# Minibinder designs against recombination endonuclease VII

The target is recombination endonuclease VII from an unclassified Caudoviricetes virus.

Target sequence: MFTCTGCKREDLGAGQFPYSKGVRLSICLRCREVRQRHRNKMYNKRPYNTAEYRKYVYGLSPEAMQELLEAQDNKCPICVDVLLFDQLFVDHCHDTGQVRGLLHKSCNSGLGFFKDDVQRLQNAINYLQADHSNKPIHMSHRKSLK

Starting binder sequence: SGEAKRLAKQLADIVALYMEGEVEDPLEALRQLRDIRDELKRRFPGEELLRVAEEVVEMVEDGEDPSPQLFVRLIKVMRQL

Here is the predicted structure of the unmutated complex.
């Protein structure tokens, strides 16, 4: 029997309480969803100034950021597509804190999904290069019978 | 005051660690956030800084990382201290 800190209901089962980072939360699923909707409503329309964040976290001015971007030929080094100043994410090594470069959000997240692990990335390359022709074709690429 | 500036700095540092994915011990981080909020409530009630701290604690208690908008709001508050 669990008590939600949001609605104060006392007879809730453990399955009504979500987990985050291996810890069961003290707020039930419904109250968490209500709070999330409220925060999205209150904050969804406001722009924010990432320069404040970057200066605080990395000590990087907008000018230094532009210089780094130009050193990368104005491209994301992962996807090799154009990287605009308003699209960039600062990437860092989690072991050392060293800034590695500027990436698109999606490319930065992609490294994170692979845990920044070179072997996992190499395994993904090997997987994509392997012969999968003994497996079925997705419906989107099957020729219809006439 | 100097104490409010110190508490705001501590709050901003923890929020930044959440946003950068660098929080190693979430239970300890939440305890520190709660301590900061409680100290602000005792010493600086009615201040915007307390309201920001309360929202940070609520977001983290709900299993959400603090938003960039909340961080920028905190930085603006720190400039006024």
């Amino acid at each position: 029997m669990f008590t939600c800190t949001g609605c104060k209901r006392e007879d809730l089962g453990a399955g009504q309480f979500p987990y985050s980072k291996g810890v069961r939360l003290s707020i039930c699923l419904r109250c968490r969803e209500v709070r999330q909707r409220h925060r999205n409503k209150m904050y969804n329309k406001r722009p924010y100034n990432t320069a404040e964040y970057r200066k605080y976290v990395y000590g990087l001015s907008p000018e230094a950021m532009q210089e780094l971007l130009e050193a990368q030929d104005n491209k994301c080094p992962i996807c090799v597509d154009v990287l605009l100043f308003d699209q960039l994410f600062v990437d860092h090594c989690h072991d050392t804190g060293q800034v590695r470069g500027l990436l698109h959000k999606s490319c930065n997240s992609g490294l994170g999904f692979f845990k920044d692990d070179v072997q996992r990335l190499q395994n993904a390359i090997n997987y994509l290069q392997a012969d999968h022709s003994n497996k079925p074709i997705h419906m989107s690429h099957r020729k219809s019978l006439k | 005051s100097g104490e409010a500036k110190r508490l705001a700095k501590q709050l901003a540092d923890i929020v930044a660690l959440y946003m950068e994915g660098e929080v190693e011990d979430p239970l300890e981080a939440l305890r520190q956030l709660r301590d900061i909020r409680d100290e602000l409530k005792r010493r600086f009630p009615g201040e915007e800084l307390l309201r920001v701290a309360e929202e940070v604690v609520e977001m983290v208690e709900d299993g959400e990382d603090p938003s960039p908008q909340l961080f920028v709001r905190l930085i603006k508050v720190m400039r006024q201290l």

All structures and binding outcomes here come from computation, and none is an experimental measurement.

## 1. A16V

The starting design is the first parent. Its A16, in helix 1, only grazes target Y53 and V57. With valine there, predicted binding is sharply reduced. The model finds no reliable pose, so the new contacts are unknown. A branched side chain may be too bulky this close to the target helix.

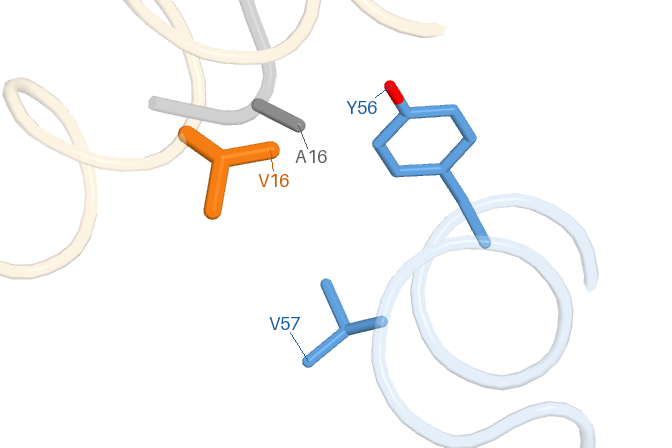
A16V beside target Y56 and V57, with the old side chain in gray, the new one in orange and target residues in blue. Dashes in these pictures mark polar contacts in a single prediction; the text counts only contacts that most of the models share.

## 2. D62N

Binder D62, in helix 3, forms salt bridges with target R35 and R39, packs against I27 and makes a backbone hydrogen bond to R32. Computed binding goes down steeply, and the variant's placement is uncertain. Asparagine keeps the shape of aspartate but drops its charge, which suggests that this arginine-rich patch needs an anion.

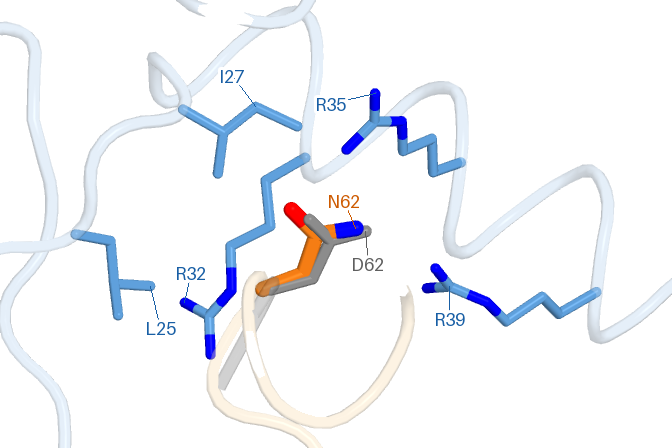
D62N laid onto the parent's pose, with target L25, I27, R32, R35 and R39.

## 3. D13F

D13, in binder helix 1, hydrogen-bonds to target Y56. The change reduces predicted binding and leaves no dependable pose. Phenylalanine cannot accept a hydrogen bond from the tyrosine hydroxyl as a carboxylate does, and any ring packing apparently fails to compensate.

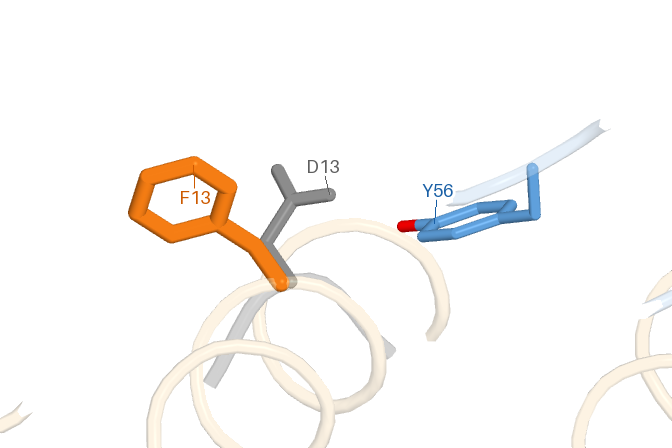
D13F next to target Y56.

## 4. A12M

Binder A12, also in helix 1, packs against target Y56. Predicted binding is essentially unchanged, and the parent stays. M12 still rests on Y56, but binder I75 loses its contact with that ring, so the longer side chain may simply trade one contact for another.

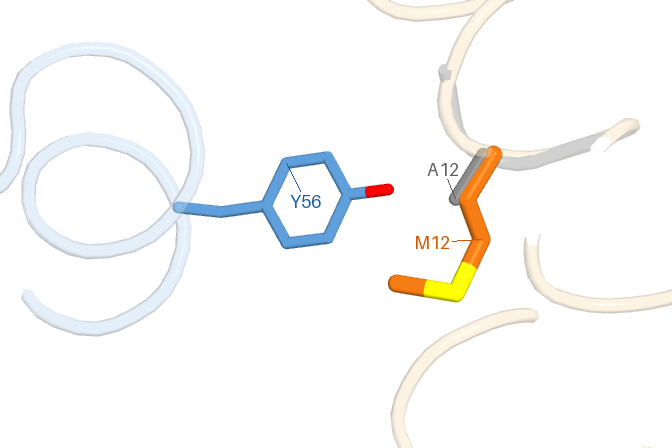
A12M with target Y56.

## 5. R43K

Binder R43 sits in helix 2 and has no persistent contact with the target. Computed binding goes down by a wide margin, with no trustworthy pose. The contacts do not explain this, and lysine preserves the positive charge. Arginine might support the binder's own fold.

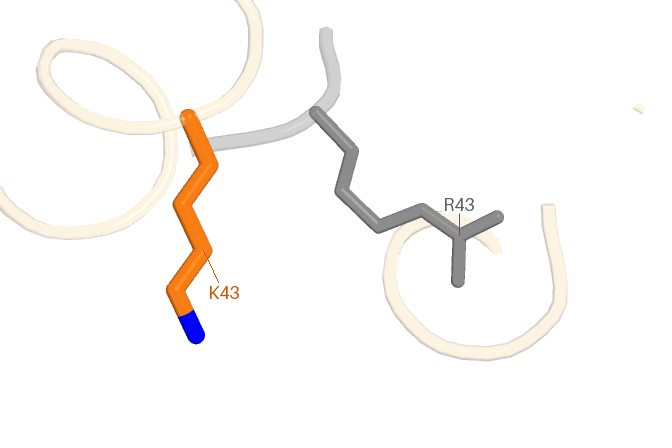
R43K, with no target residue near enough to be drawn.

## 6. E22K

E22, in the binder loop after helix 1, hydrogen-bonds to target H92 and H94 and packs against H94. Reversing its charge greatly reduces predicted binding, and the complex cannot be modelled with confidence. Lysine cannot accept hydrogen bonds, so it is probably a poor substitute for the carboxylate between these histidines.

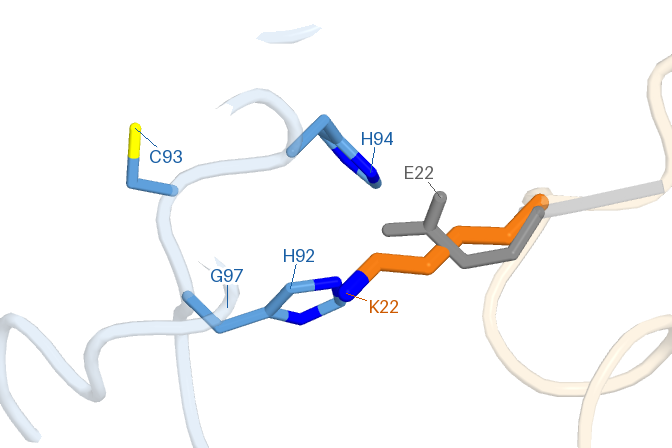
E22K superimposed on the parent's pose, near target H92, C93, H94 and G97.

## 7. K9L

Binder K9, in helix 1, brushes target Y56. With leucine, computed binding goes down and the pose is uncertain. So faint a contact does not account for the loss, though a largely exposed position may prefer a charged side chain to a greasy one.

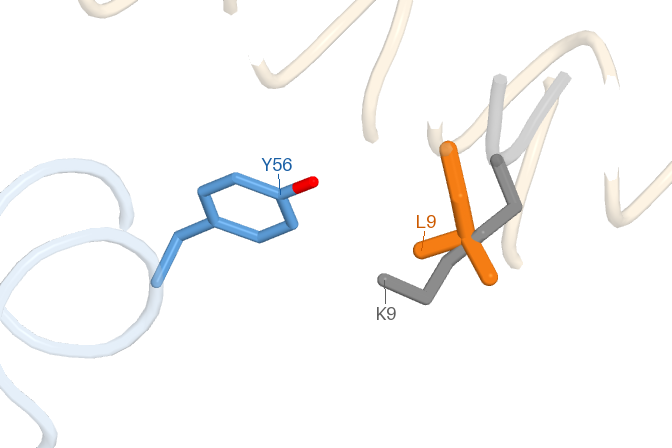
K9L near target Y56.

## 8. D13V

This design returns to binder D13, the hydrogen-bond partner of target Y56. Predicted binding is heavily reduced, more so than with phenylalanine, and no convincing pose emerges. Both changes remove the carboxylate. Valine is also a poor helix former, which could add to the cost.

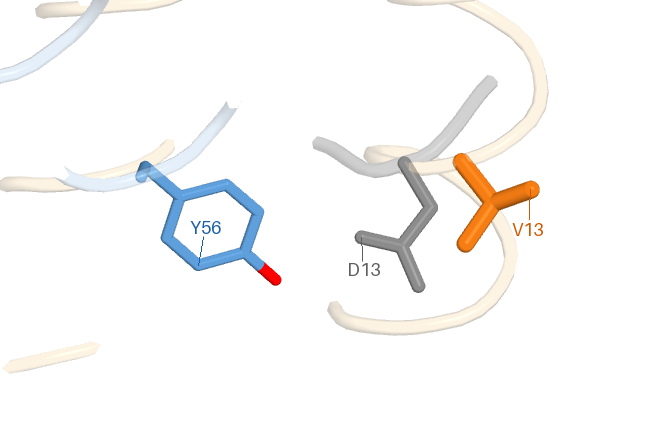
D13V beside target Y56.

## 9. E64N

Binder E64, in the loop after helix 3, forms a salt bridge with target R39 and both packs against and hydrogen-bonds to Q36. Computed binding goes down, leaving the binder's position in doubt. Asparagine is shorter and neutral, so losing the charge pairing with R39 is a likely cause.

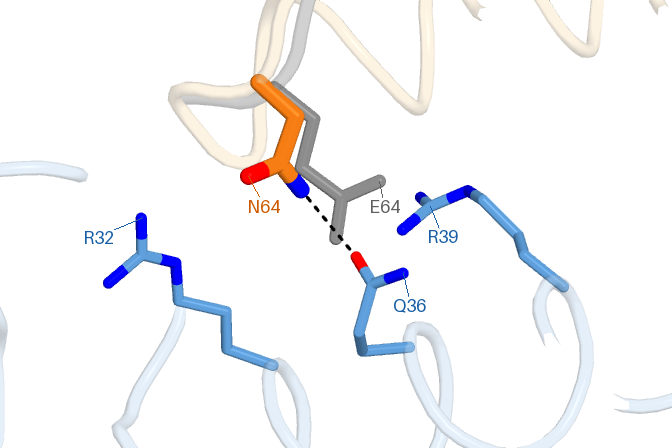
E64N with target R32, Q36 and R39.

## 10. P68N

P68, early in binder helix 4, packs against Y48 in a target loop. The change brings a large reduction in predicted binding, without a reliable pose. Proline offers a nonpolar ring to the tyrosine and stiffens the backbone, and a flexible, polar asparagine probably serves neither purpose.

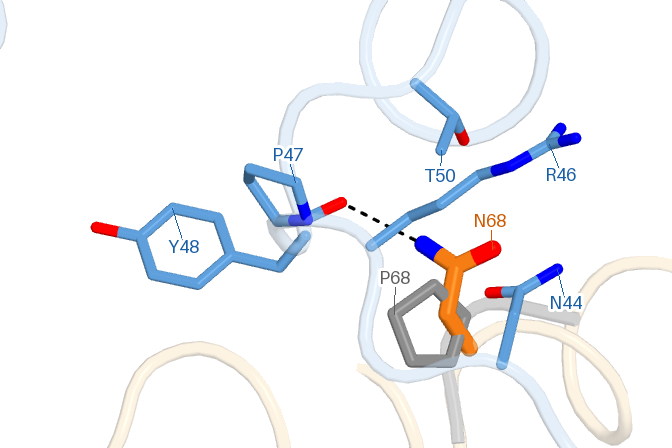
P68N among target N44, R46, P47, Y48 and T50.

## 11. Q69E

The next binder residue, Q69, also lies against target Y48. Predicted binding is reduced, and the model does not settle on a pose. Glutamate is about the same size but is charged and lacks the amide's hydrogen-bond donor, which may suit it poorly to the tyrosine ring and nearby loop backbone.

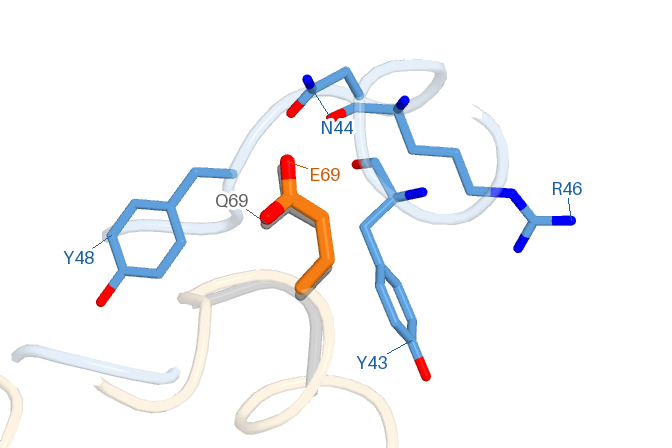
Q69E near target Y43, N44, R46 and Y48.

## 12. D13W

Tryptophan now replaces binder D13, which hydrogen-bonds to target Y56 in the parent. Computed binding goes down, and the placement is again unreliable. Neither aromatic side chain nor valine stands in for aspartate, pointing to a need for a small polar acceptor.

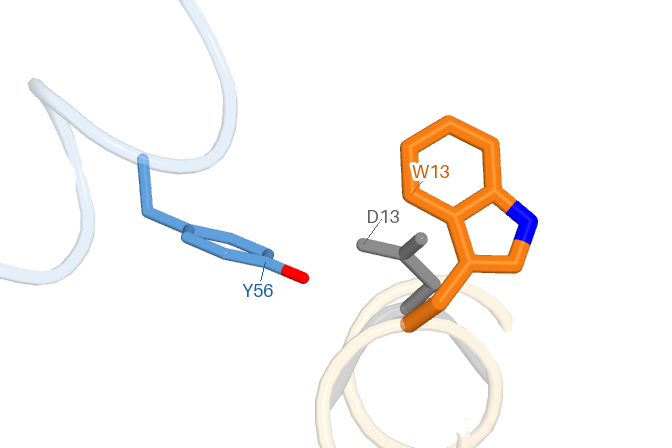
D13W alongside target Y56.

## 13. F71L

Binder F71, in helix 4, packs against Y53 and Y56 on a target helix. Predicted binding is improved, and this design becomes the parent. L71 keeps both tyrosine contacts, while binder V72 now reaches Y53 and binder M78 reaches Y56. The smaller leucine probably lets helix 4 settle closer to the two rings.

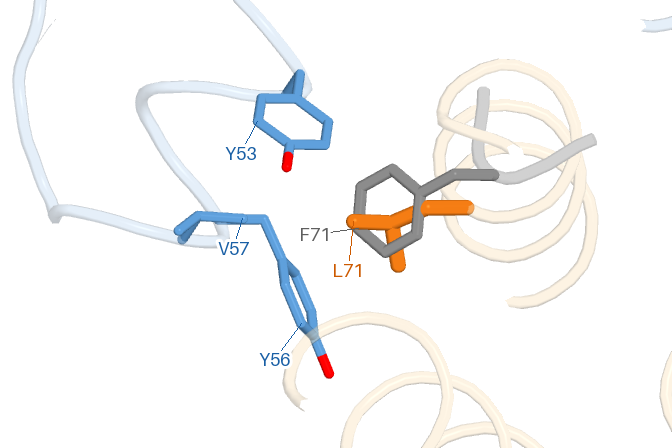
F71L with target Y53, Y56 and V57.

## 14. E22S

On the F71L parent, serine replaces binder E22, which hydrogen-bonds to target H92 and H94 and rests against H94. Computed binding goes down. S22 makes only glancing contact with H94, and the hydrogen bonds are gone. Together with the lysine result, this suggests that the histidines call for both the reach and the acceptor oxygens of glutamate.

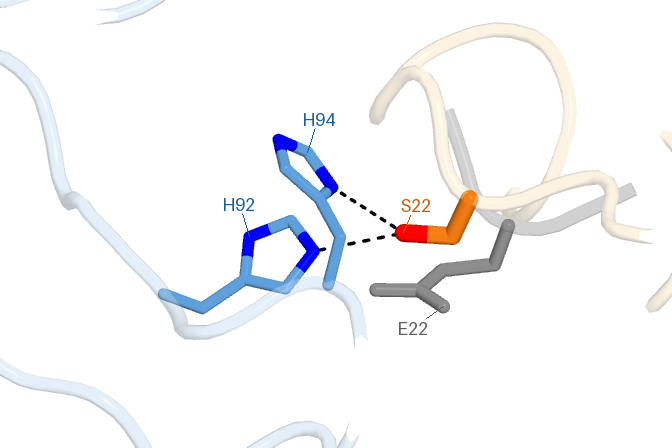
E22S facing target H92 and H94.

## 15. E64Q

In the current parent, binder E64 forms a salt bridge with target R39 and a hydrogen bond with N44. With glutamine, predicted binding is reduced. Q64 hydrogen-bonds to R39, but the salt bridge and the N44 bond are lost. Glutamine keeps the length that asparagine gave up, so the missing charge is the likely problem in both.

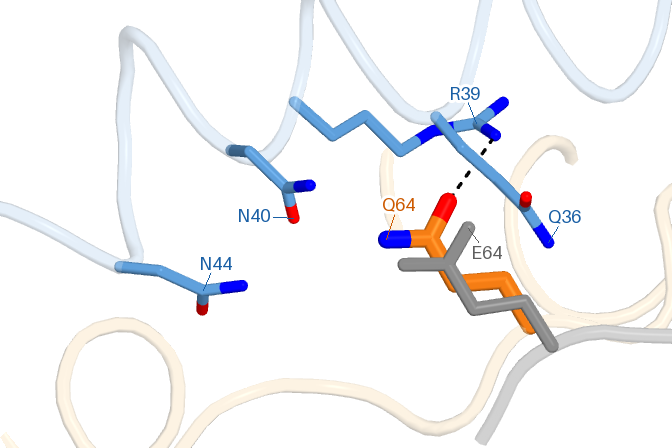
E64Q with target Q36, R39, N40 and N44.

## 16. M19V

Binder M19, near the end of helix 1, packs against target Y53. Computed binding goes up, and the change is kept alongside F71L. V19 packs against the same tyrosine, so the contacts alone do not explain the gain. A compact side chain may fit the ring with less crowding and less flexibility to lose.

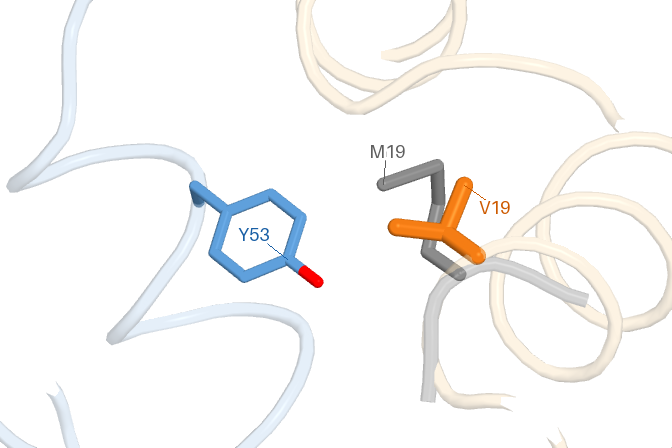
M19V beside target Y53.

## The final design

The best design is F71L+M19V. Its predicted binding is greatly improved over the start, and its interface is modelled with confidence.

Final binder sequence: SGEAKRLAKQLADIVALYVEGEVEDPLEALRQLRDIRDELKRRFPGEELLRVAEEVVEMVEDGEDPSPQLLVRLIKVMRQL

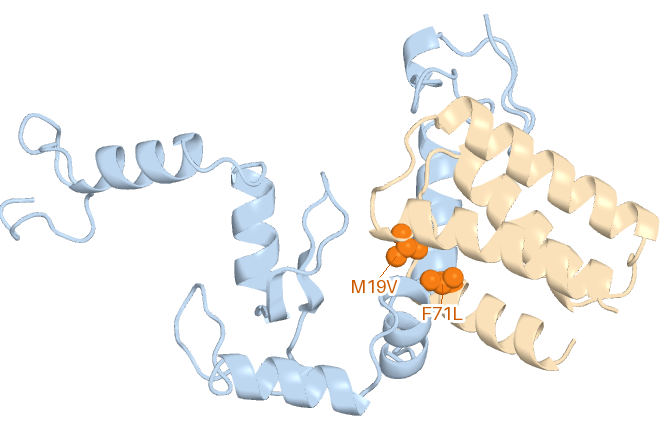
The final complex, with the target in pale blue, the binder in pale orange and the changed side chains, V19 and L71, as orange spheres.

## What this target wants

At target Y53 and Y56, the predictions favor modest nonpolar side chains: valine at binder position 19 and leucine at 71, supported by A12, V72, I75 and M78. Extra bulk brings no computed gain at 12 and a large loss at 16, where alanine is preferred.

They also favor acidic binder residues at the polar sites. D62 pairs with target R35 and R39, E64 with R39, E22 with H92 and H94, and D13 with Y56. Neutral amides at 62 or 64, lysine or serine at 22, and hydrophobic residues at 13 all lower predicted binding. Binder E20, E55, E58 and R79 make further polar contacts, to target Y53 and Y58, Y43, R39 and E52 respectively, but go untested.

Against the target loop around Y48, the predictions prefer binder P68 to asparagine and Q69 to glutamate. In the final model, Q69 hydrogen-bonds to the backbone of target N44 and R46, so an acid is not welcome everywhere. They also favor keeping binder K9 and R43, although neither has much contact with the target.